Side-chain replacements in a minibinder against ClpS

The target was the ATP-dependent Clp protease adapter protein ClpS, from Gammaproteobacteria: MGKTSDRLDEQHLAEEQVKDAVRPPSMYKVILINDDYTPMEFVIDVLQKFFSYDVERATQLMLRVHYQGKAVCGIYTAEVAETKAVHVNRYARENEHPLLCTLEKA

The starting design was a minibinder of 93 residues: QLGLPPDQMLNRKETMEFAKEFLKSQEKIALGVFEENGPDVKEDLKKMMEEVEKEAMEEIKKLPPEITVKEAIKITLRVLFRYLAKFIKKLKQ

Co-folded model of the target and the binder:
């Protein structure tokens, strides 16, 4: 169910007329996936450009991508996470790298 | 030390000092990433970082006498990443 306000018709019981399980918005992990071709320097560039990390944090995440196969770059609402993944993937392809950015429900 | 503006110019002495401090910061980060691999891997990483520092100092000597902080970071990381790539590949065997 979308987050959206579940404001209801007016009653004090409006909250009781909606499901008790009104949930906060779903959050998504934005994940970088390792490959054997994308240079480490490019991964640093992506992390700084699209996720606003300083060089120390970007290096930490880059090493996790390379050693552990993937790393979470951030957790966002579905719309923001999708936008970041699209932008990263487009940037990687424009620079002729196979780097893959994916989403996973948090 | 990492608070220096990226466009700030460093002379050769300042660049070498910056690179050494930067590599100590990077070593701490890398040690954290490989913490679960045990003390032998961590010791090997520390030995690798000594070689990285030596090579980075030699590369800096080949550069113009004044470069920006951004350029110092770039050359230092290029050396570091060559070593790290081989190090990680060996760990995955």
């Amino acid at each position: 169910m979308g987050k959206t306000s579940d404001r209801l018709d007016e009653q004090h019981l409006a909250e009781e007329q909606v499901k008790d399980a009104v949930r906060p918005p779903s959050m998504y992990k934005v994940i970088l996936i390792n490959d054997d071709y994308t240079p480490m320097e490019f991964v640093i560039d992506v992390l700084q450009k699209f996720f606003s990390y300083d060089v120390e944090r970007a290096t930490q995440l880059m090493l996790r991508v390379h050693y552990q196969g993937k790393a979470v770059c951030g957790i966002y609402t579905a719309e923001v996470a999708e936008t970041k993944a699209v932008h990263v993937n487009r940037y990687a392809r424009e620079n002729e790298h196979p780097l893959l950015c994916t989403l996973e429900k948090a | 030390q990492l608070g220096l503006p990226p466009d700030q110019m460093l002379n050769r002495k300042e660049t070498m000092e910056f690179a050494k401090e930067f590599l100590k910061s990077q070593e701490k980060i890398a040690l954290g990433v490989f913490e679960e691999n045990g003390p032998d891997v961590k010791e090997d990483l520390k030995k690798m970082m000594e070689e990285v520092e030596k090579e980075a100092m030699e590369e800096i000597k080949k550069l113009p006498p004044e470069i920006t902080v951004k350029e110092a970071i770039k050359i230092t990381l290029r050396v570091l990443f060559r070593y790290l790539a081989k190090f990680i590949k060996k760990l995955k065997q």

The site on ClpS was largely helical. Helix 1 of the binder ran along target residues V55, E56, T59, Q60, L63 and Y67, while helix 3 lay against target M40, E41, I44, M62, L63, H66 and Y67. Every structure and outcome here was computed, and nothing was measured. Each mutant was built on the best design so far, the incumbent, and compared with it.

The first mutant combined S to K at position 25 with V to S at position 33, both in binder helix 1. The serine had grazed target E56, and the valine had rested on target L63. The predicted effect was strongly negative, and no reliable bound arrangement emerged. Losing a nonpolar partner for L63 may have been responsible, but the replacements were not separated.

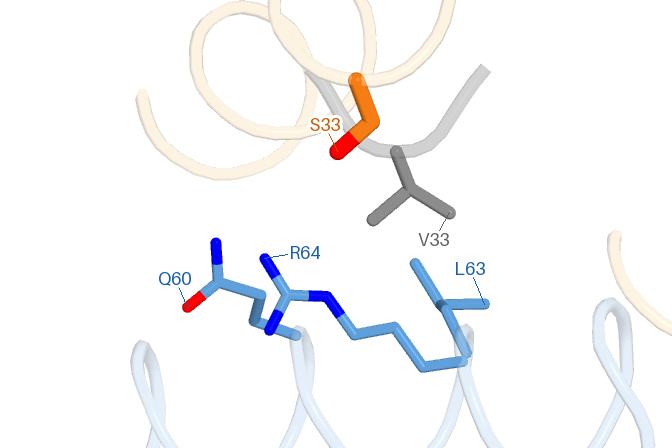
V to S at position 33, overlaid on the earlier pose, with the old side chain gray, the new one orange, and target Q60, L63 and R64 blue. Here and below, any dashes link polar atoms that lie close in one sampled model; the text follows the consensus of the predictions, so the two can differ.

Next came I to V at position 29, where the isoleucine had lain against target E56 and Q60. The modelled interface improved greatly, and this mutant became the incumbent. Valine kept those neighbors and added target T59, while binder V33 reached target Q60. Removing a little bulk probably let helix 1 settle closer.

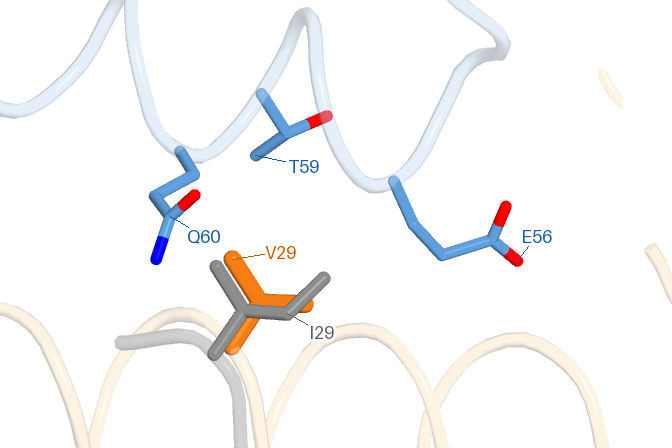
I to V at position 29, with target E56, T59 and Q60.

V to R at position 33 was then paired with K to V at position 92. The valine had touched target Q60 and L63; the lysine, near the end of helix 3, had hydrogen-bonded to the backbone of target H66 and leaned on target Y67. The pair was expected to hurt badly. The binder could not be placed with confidence, and either the bulky new charge or the lost hydrogen bond might have contributed.

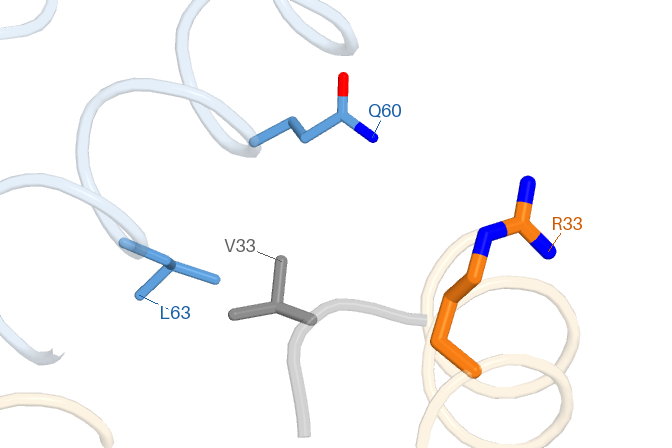
V to R at position 33, overlaid on the earlier pose, with target Q60 and L63.

K to N at position 92 altered the same partner of target H66 and Y67, this time alone. The modelled interface deteriorated sharply, leaving no dependable pose. Asparagine can donate hydrogen bonds, but it probably lacked lysine's reach and the long aliphatic stem that suits an aromatic neighbor.

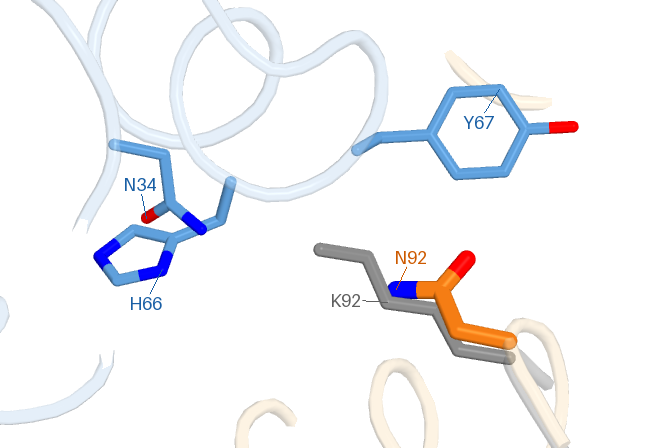
K to N at position 92, with target N34, H66 and Y67.

One turn back along helix 3, I to V at position 88 shortened another residue touching target H66 and Y67. The predicted effect was strongly negative. Valine retained both partners, so the contacts did not explain the result, though it may have filled the space less well.

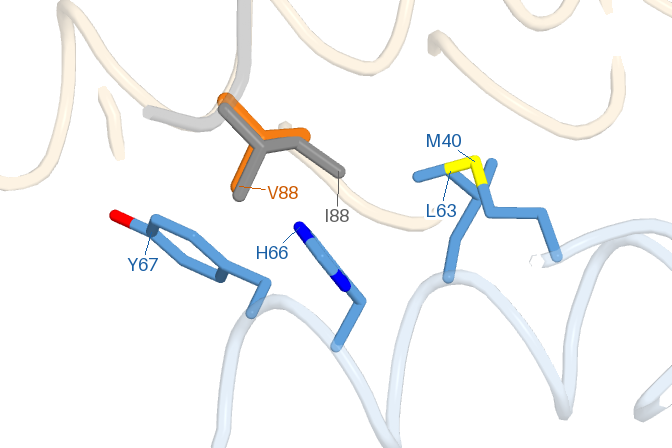
I to V at position 88, with target M40, L63, H66 and Y67.

In helix 1, F to M at position 22 replaced a ring that had rested on target V55. This was expected to help, and the mutant took over as incumbent. Methionine still met V55. Farther along, binder V33 reached target R64, and binder E36 formed a salt bridge with R64 and a hydrogen bond to target Q68, while binder N37 lost its hydrogen bond and packing with target Y67. The flexible side chain may have allowed the helix to adjust.

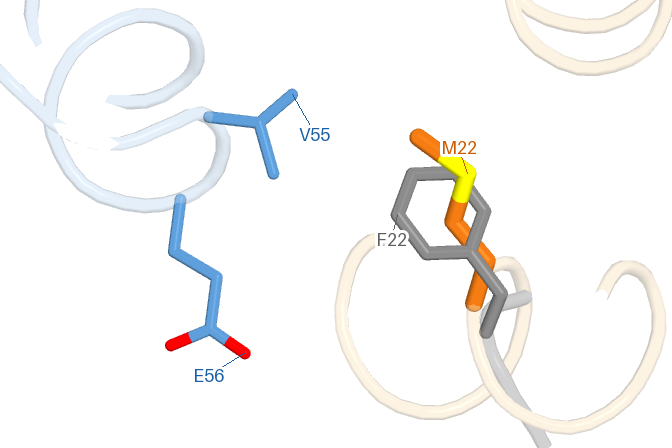
F to M at position 22, with target V55 and E56.

Another mutant joined Q to L at position 26 with E to Q at position 35. The glutamine had touched and hydrogen-bonded to target T59, whereas the glutamate had made no lasting target contact. The modelled interface improved, and both replacements were carried forward. Leucine lay against target E56 and T59, and position 35 still had no steady partner. Nonpolar packing plausibly outweighed the lost hydrogen bond, but removing a negative charge could also have mattered.

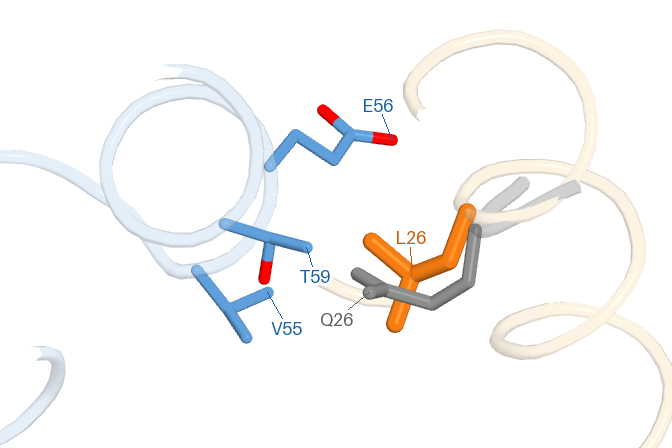
Q to L at position 26, with target V55, E56 and T59.

P to M at position 39 changed a binder loop residue that had only brushed target Y67. The predicted effect was negative. Methionine settled against Y67 and binder V29 touched target E56, but binder L84 lost target M40. Proline's rigidity may have been worth more than the added contact.

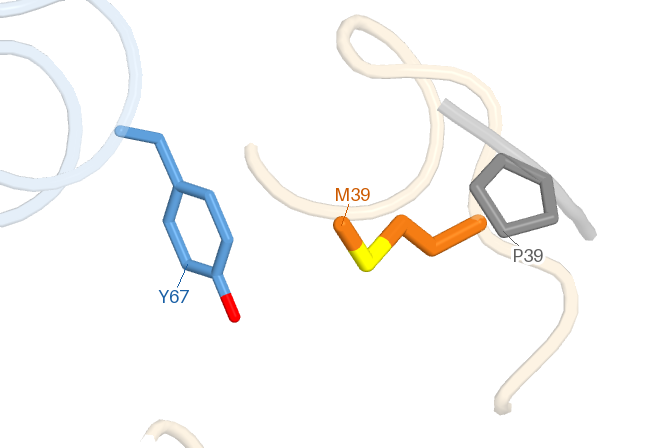
P to M at position 39, with target Y67.

With I to L at position 88, the side chain beside target H66 and Y67 kept its size but changed its branching. The modelled interface deteriorated. Leucine held only H66, and although binder N37 gained Y67, binder F34 lost it. Binder V29 and A85 also parted from target T59 and M40, respectively. Together with the valine mutant, this suggested a need for isoleucine's particular shape.

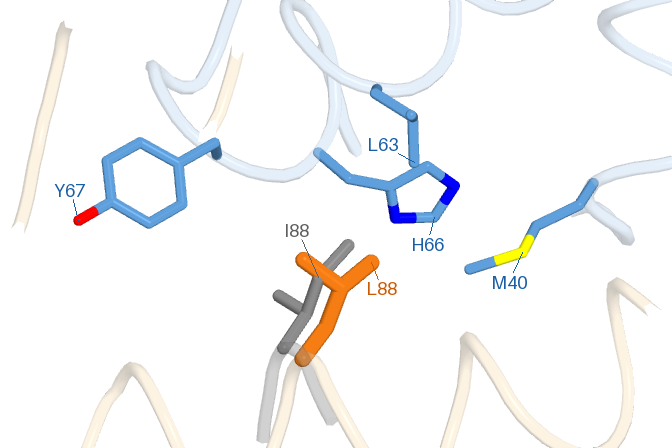
I to L at position 88, with target M40, L63, H66 and Y67.

L to F at position 84 enlarged a helix 3 residue lying against target M40 and L63. The prediction was essentially unchanged, and the incumbent stayed. Phenylalanine kept both partners, with some contacts gained and others lost elsewhere. There seemed to be room for a ring but no advantage in it.

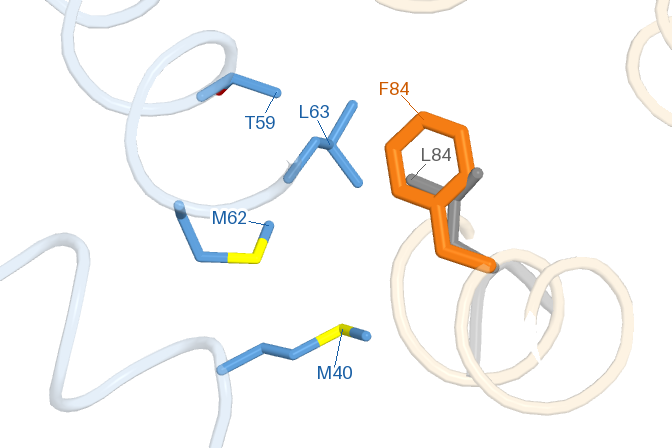
L to F at position 84, with target M40, T59, M62 and L63.

V to N at position 33 replaced a valine that by now touched target Q60, L63 and R64. It was expected to hurt severely, and no convincing complex was obtained. This lone replacement suggested that the position needed a compact nonpolar group, consistent with the paired mutants carrying serine or arginine there.

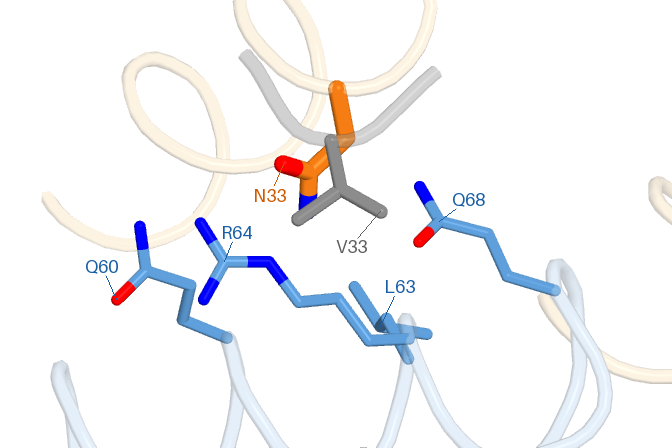
V to N at position 33, overlaid on the earlier pose, with target Q60, L63, R64 and Q68.

Next door, F to R at position 34 removed a ring that had met target Y67. The predicted effect was heavily negative, and the binder's placement became uncertain. A charged group was presumably a poor substitute for aromatic packing.

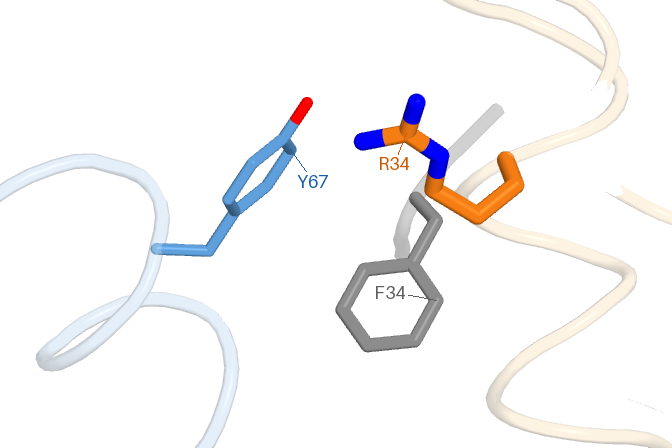
F to R at position 34, overlaid on the earlier pose, with target Y67.

In the binder's loop, N to W at position 37 replaced a residue in glancing contact with target Y67 and Q68. The modelled interface deteriorated greatly. Tryptophan lay on Y67, binder F34 reached target L63, and binder R78 gained a backbone hydrogen bond with target E41. However, binder E36 lost its links to target R64 and Q68, so accommodating the large ring apparently cost more than it returned.

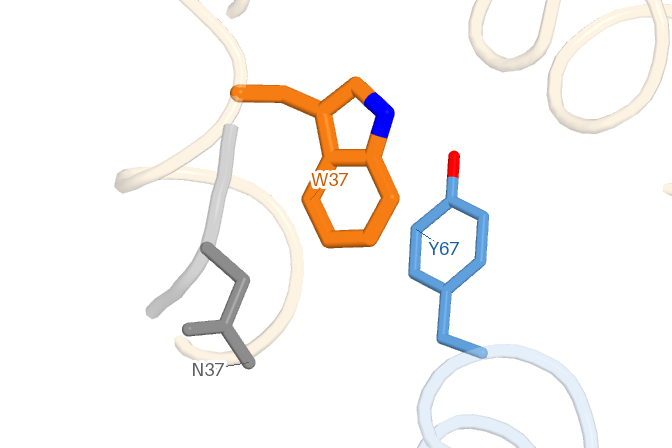
N to W at position 37, the old binder overlaid on the new pose, with target Y67.

A to L at position 85 added bulk where alanine had touched target M40. The predicted effect was neutral, so alanine was retained. Leucine reached target H66 as well as M40, but binder V29 lost target T59, and these changes may have cancelled.

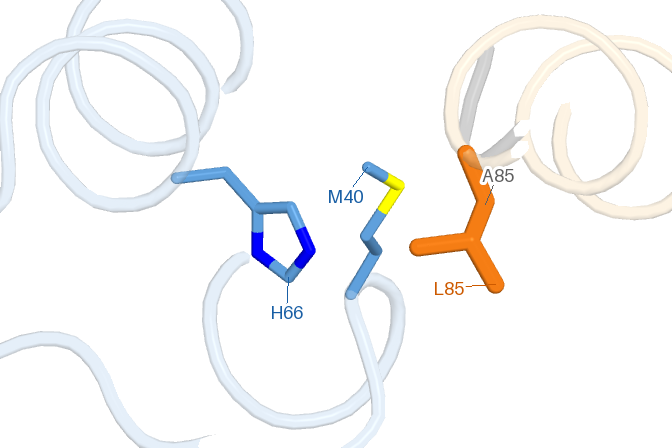
A to L at position 85, with target M40 and H66.

F to K at position 81 replaced the helix 3 ring nestled among target M40, E41, I44 and M62. This was expected to hurt greatly. The binder shifted, with lysine touching target D36 and M40 and hydrogen-bonding to target H66. Despite new contacts elsewhere, binder M22 lost target V55, and binder S25 and L26 lost interactions with target E56. The mostly nonpolar patch probably could not accommodate a charge.

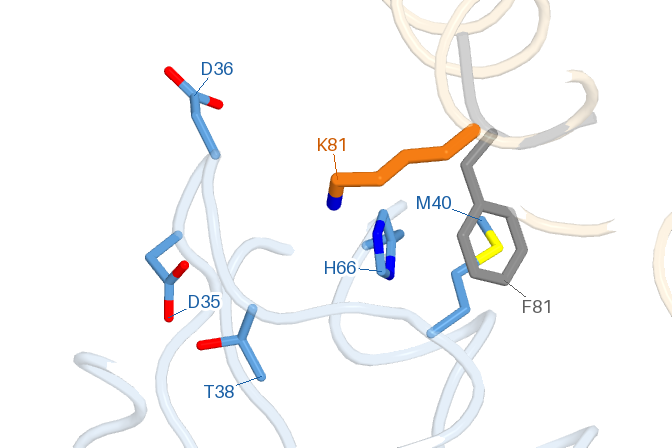
F to K at position 81, the old binder overlaid on the new pose, with target D35, D36, T38, M40 and H66.

L to I at position 26 was combined with I to T at position 88. The leucine had contacted target E56 and T59, and the isoleucine target H66 and Y67. The predicted effect was strongly negative, with no trustworthy pose. The earlier sensitivity of position 88 made threonine a suspect, although neither replacement was tested alone.

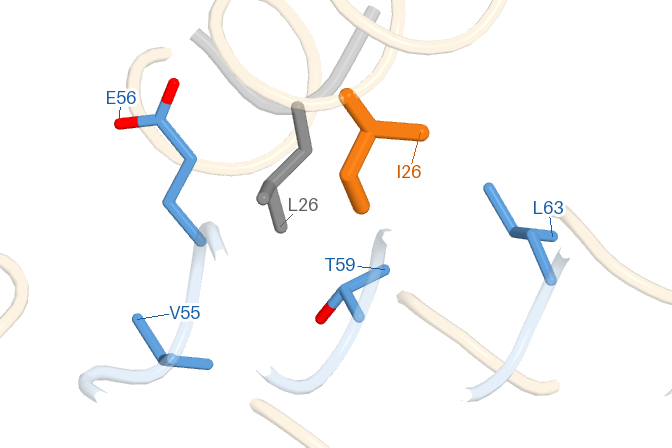
L to I at position 26, with target V55, E56, T59 and L63.

V to H at position 29 put a polar ring where valine had met target T59 and Q60. The modelled interface deteriorated severely. Histidine touched target E56 and Q60, with a backbone hydrogen bond to the latter, but left T59, and binder L84 and A85 both lost target M40. As with the original isoleucine, extra bulk here seemed to hinder close seating.

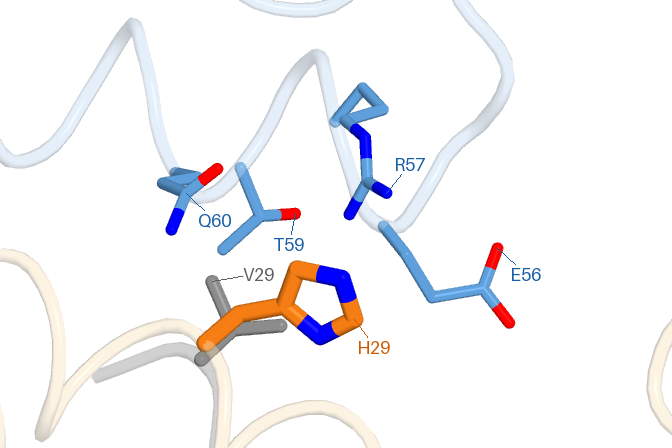
V to H at position 29, with target E56, R57, T59 and Q60.

The best design overall carried F to M at position 22, Q to L at position 26, I to V at position 29 and E to Q at position 35. Its interface was confidently modelled and predicted to be far better than the starting one. Its sequence was: QLGLPPDQMLNRKETMEFAKEMLKSLEKVALGVFQENGPDVKEDLKKMMEEVEKEAMEEIKKLPPEITVKEAIKITLRVLFRYLAKFIKKLKQ

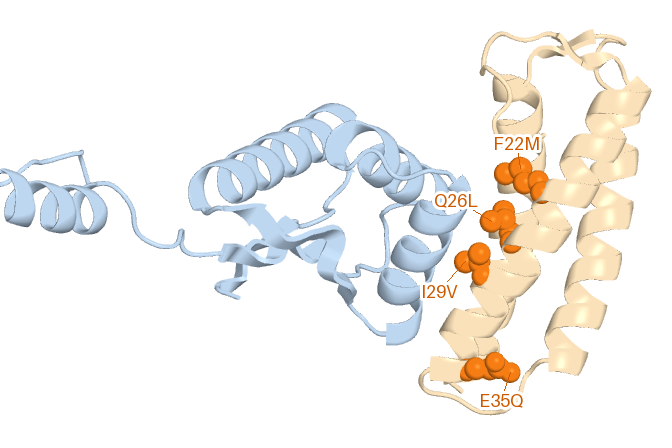
The final complex, with the target pale blue, the binder pale orange, and side chains that differ from the start as orange spheres.

For this target, the predictions favored two helices with closely fitted, mostly nonpolar side chains. On binder helix 1, that meant methionine at 22 against target V55, small valines at 29 and 33 along target T59, Q60 and L63, and phenylalanine at 34 against target Y67. Leucine at 26 was favored in company with glutamine at 35. On helix 3, they favored phenylalanine at 81 among target M40, I44 and M62, and isoleucine at 88 beside target H66 and Y67, while 84 and 85 tolerated larger nonpolar groups without benefit. Polar links completed the modelled interface, from binder S25 to target E56, binder E36 to target R64 and Q68, and the long binder K92 to the backbone of target H66.

The predictions argued against extra bulk at binder positions 29 and 37, polar or charged groups at 33, 34 and 81, a reshaped side chain at 88, a shorter one at 92, and methionine in place of the loop proline at 39.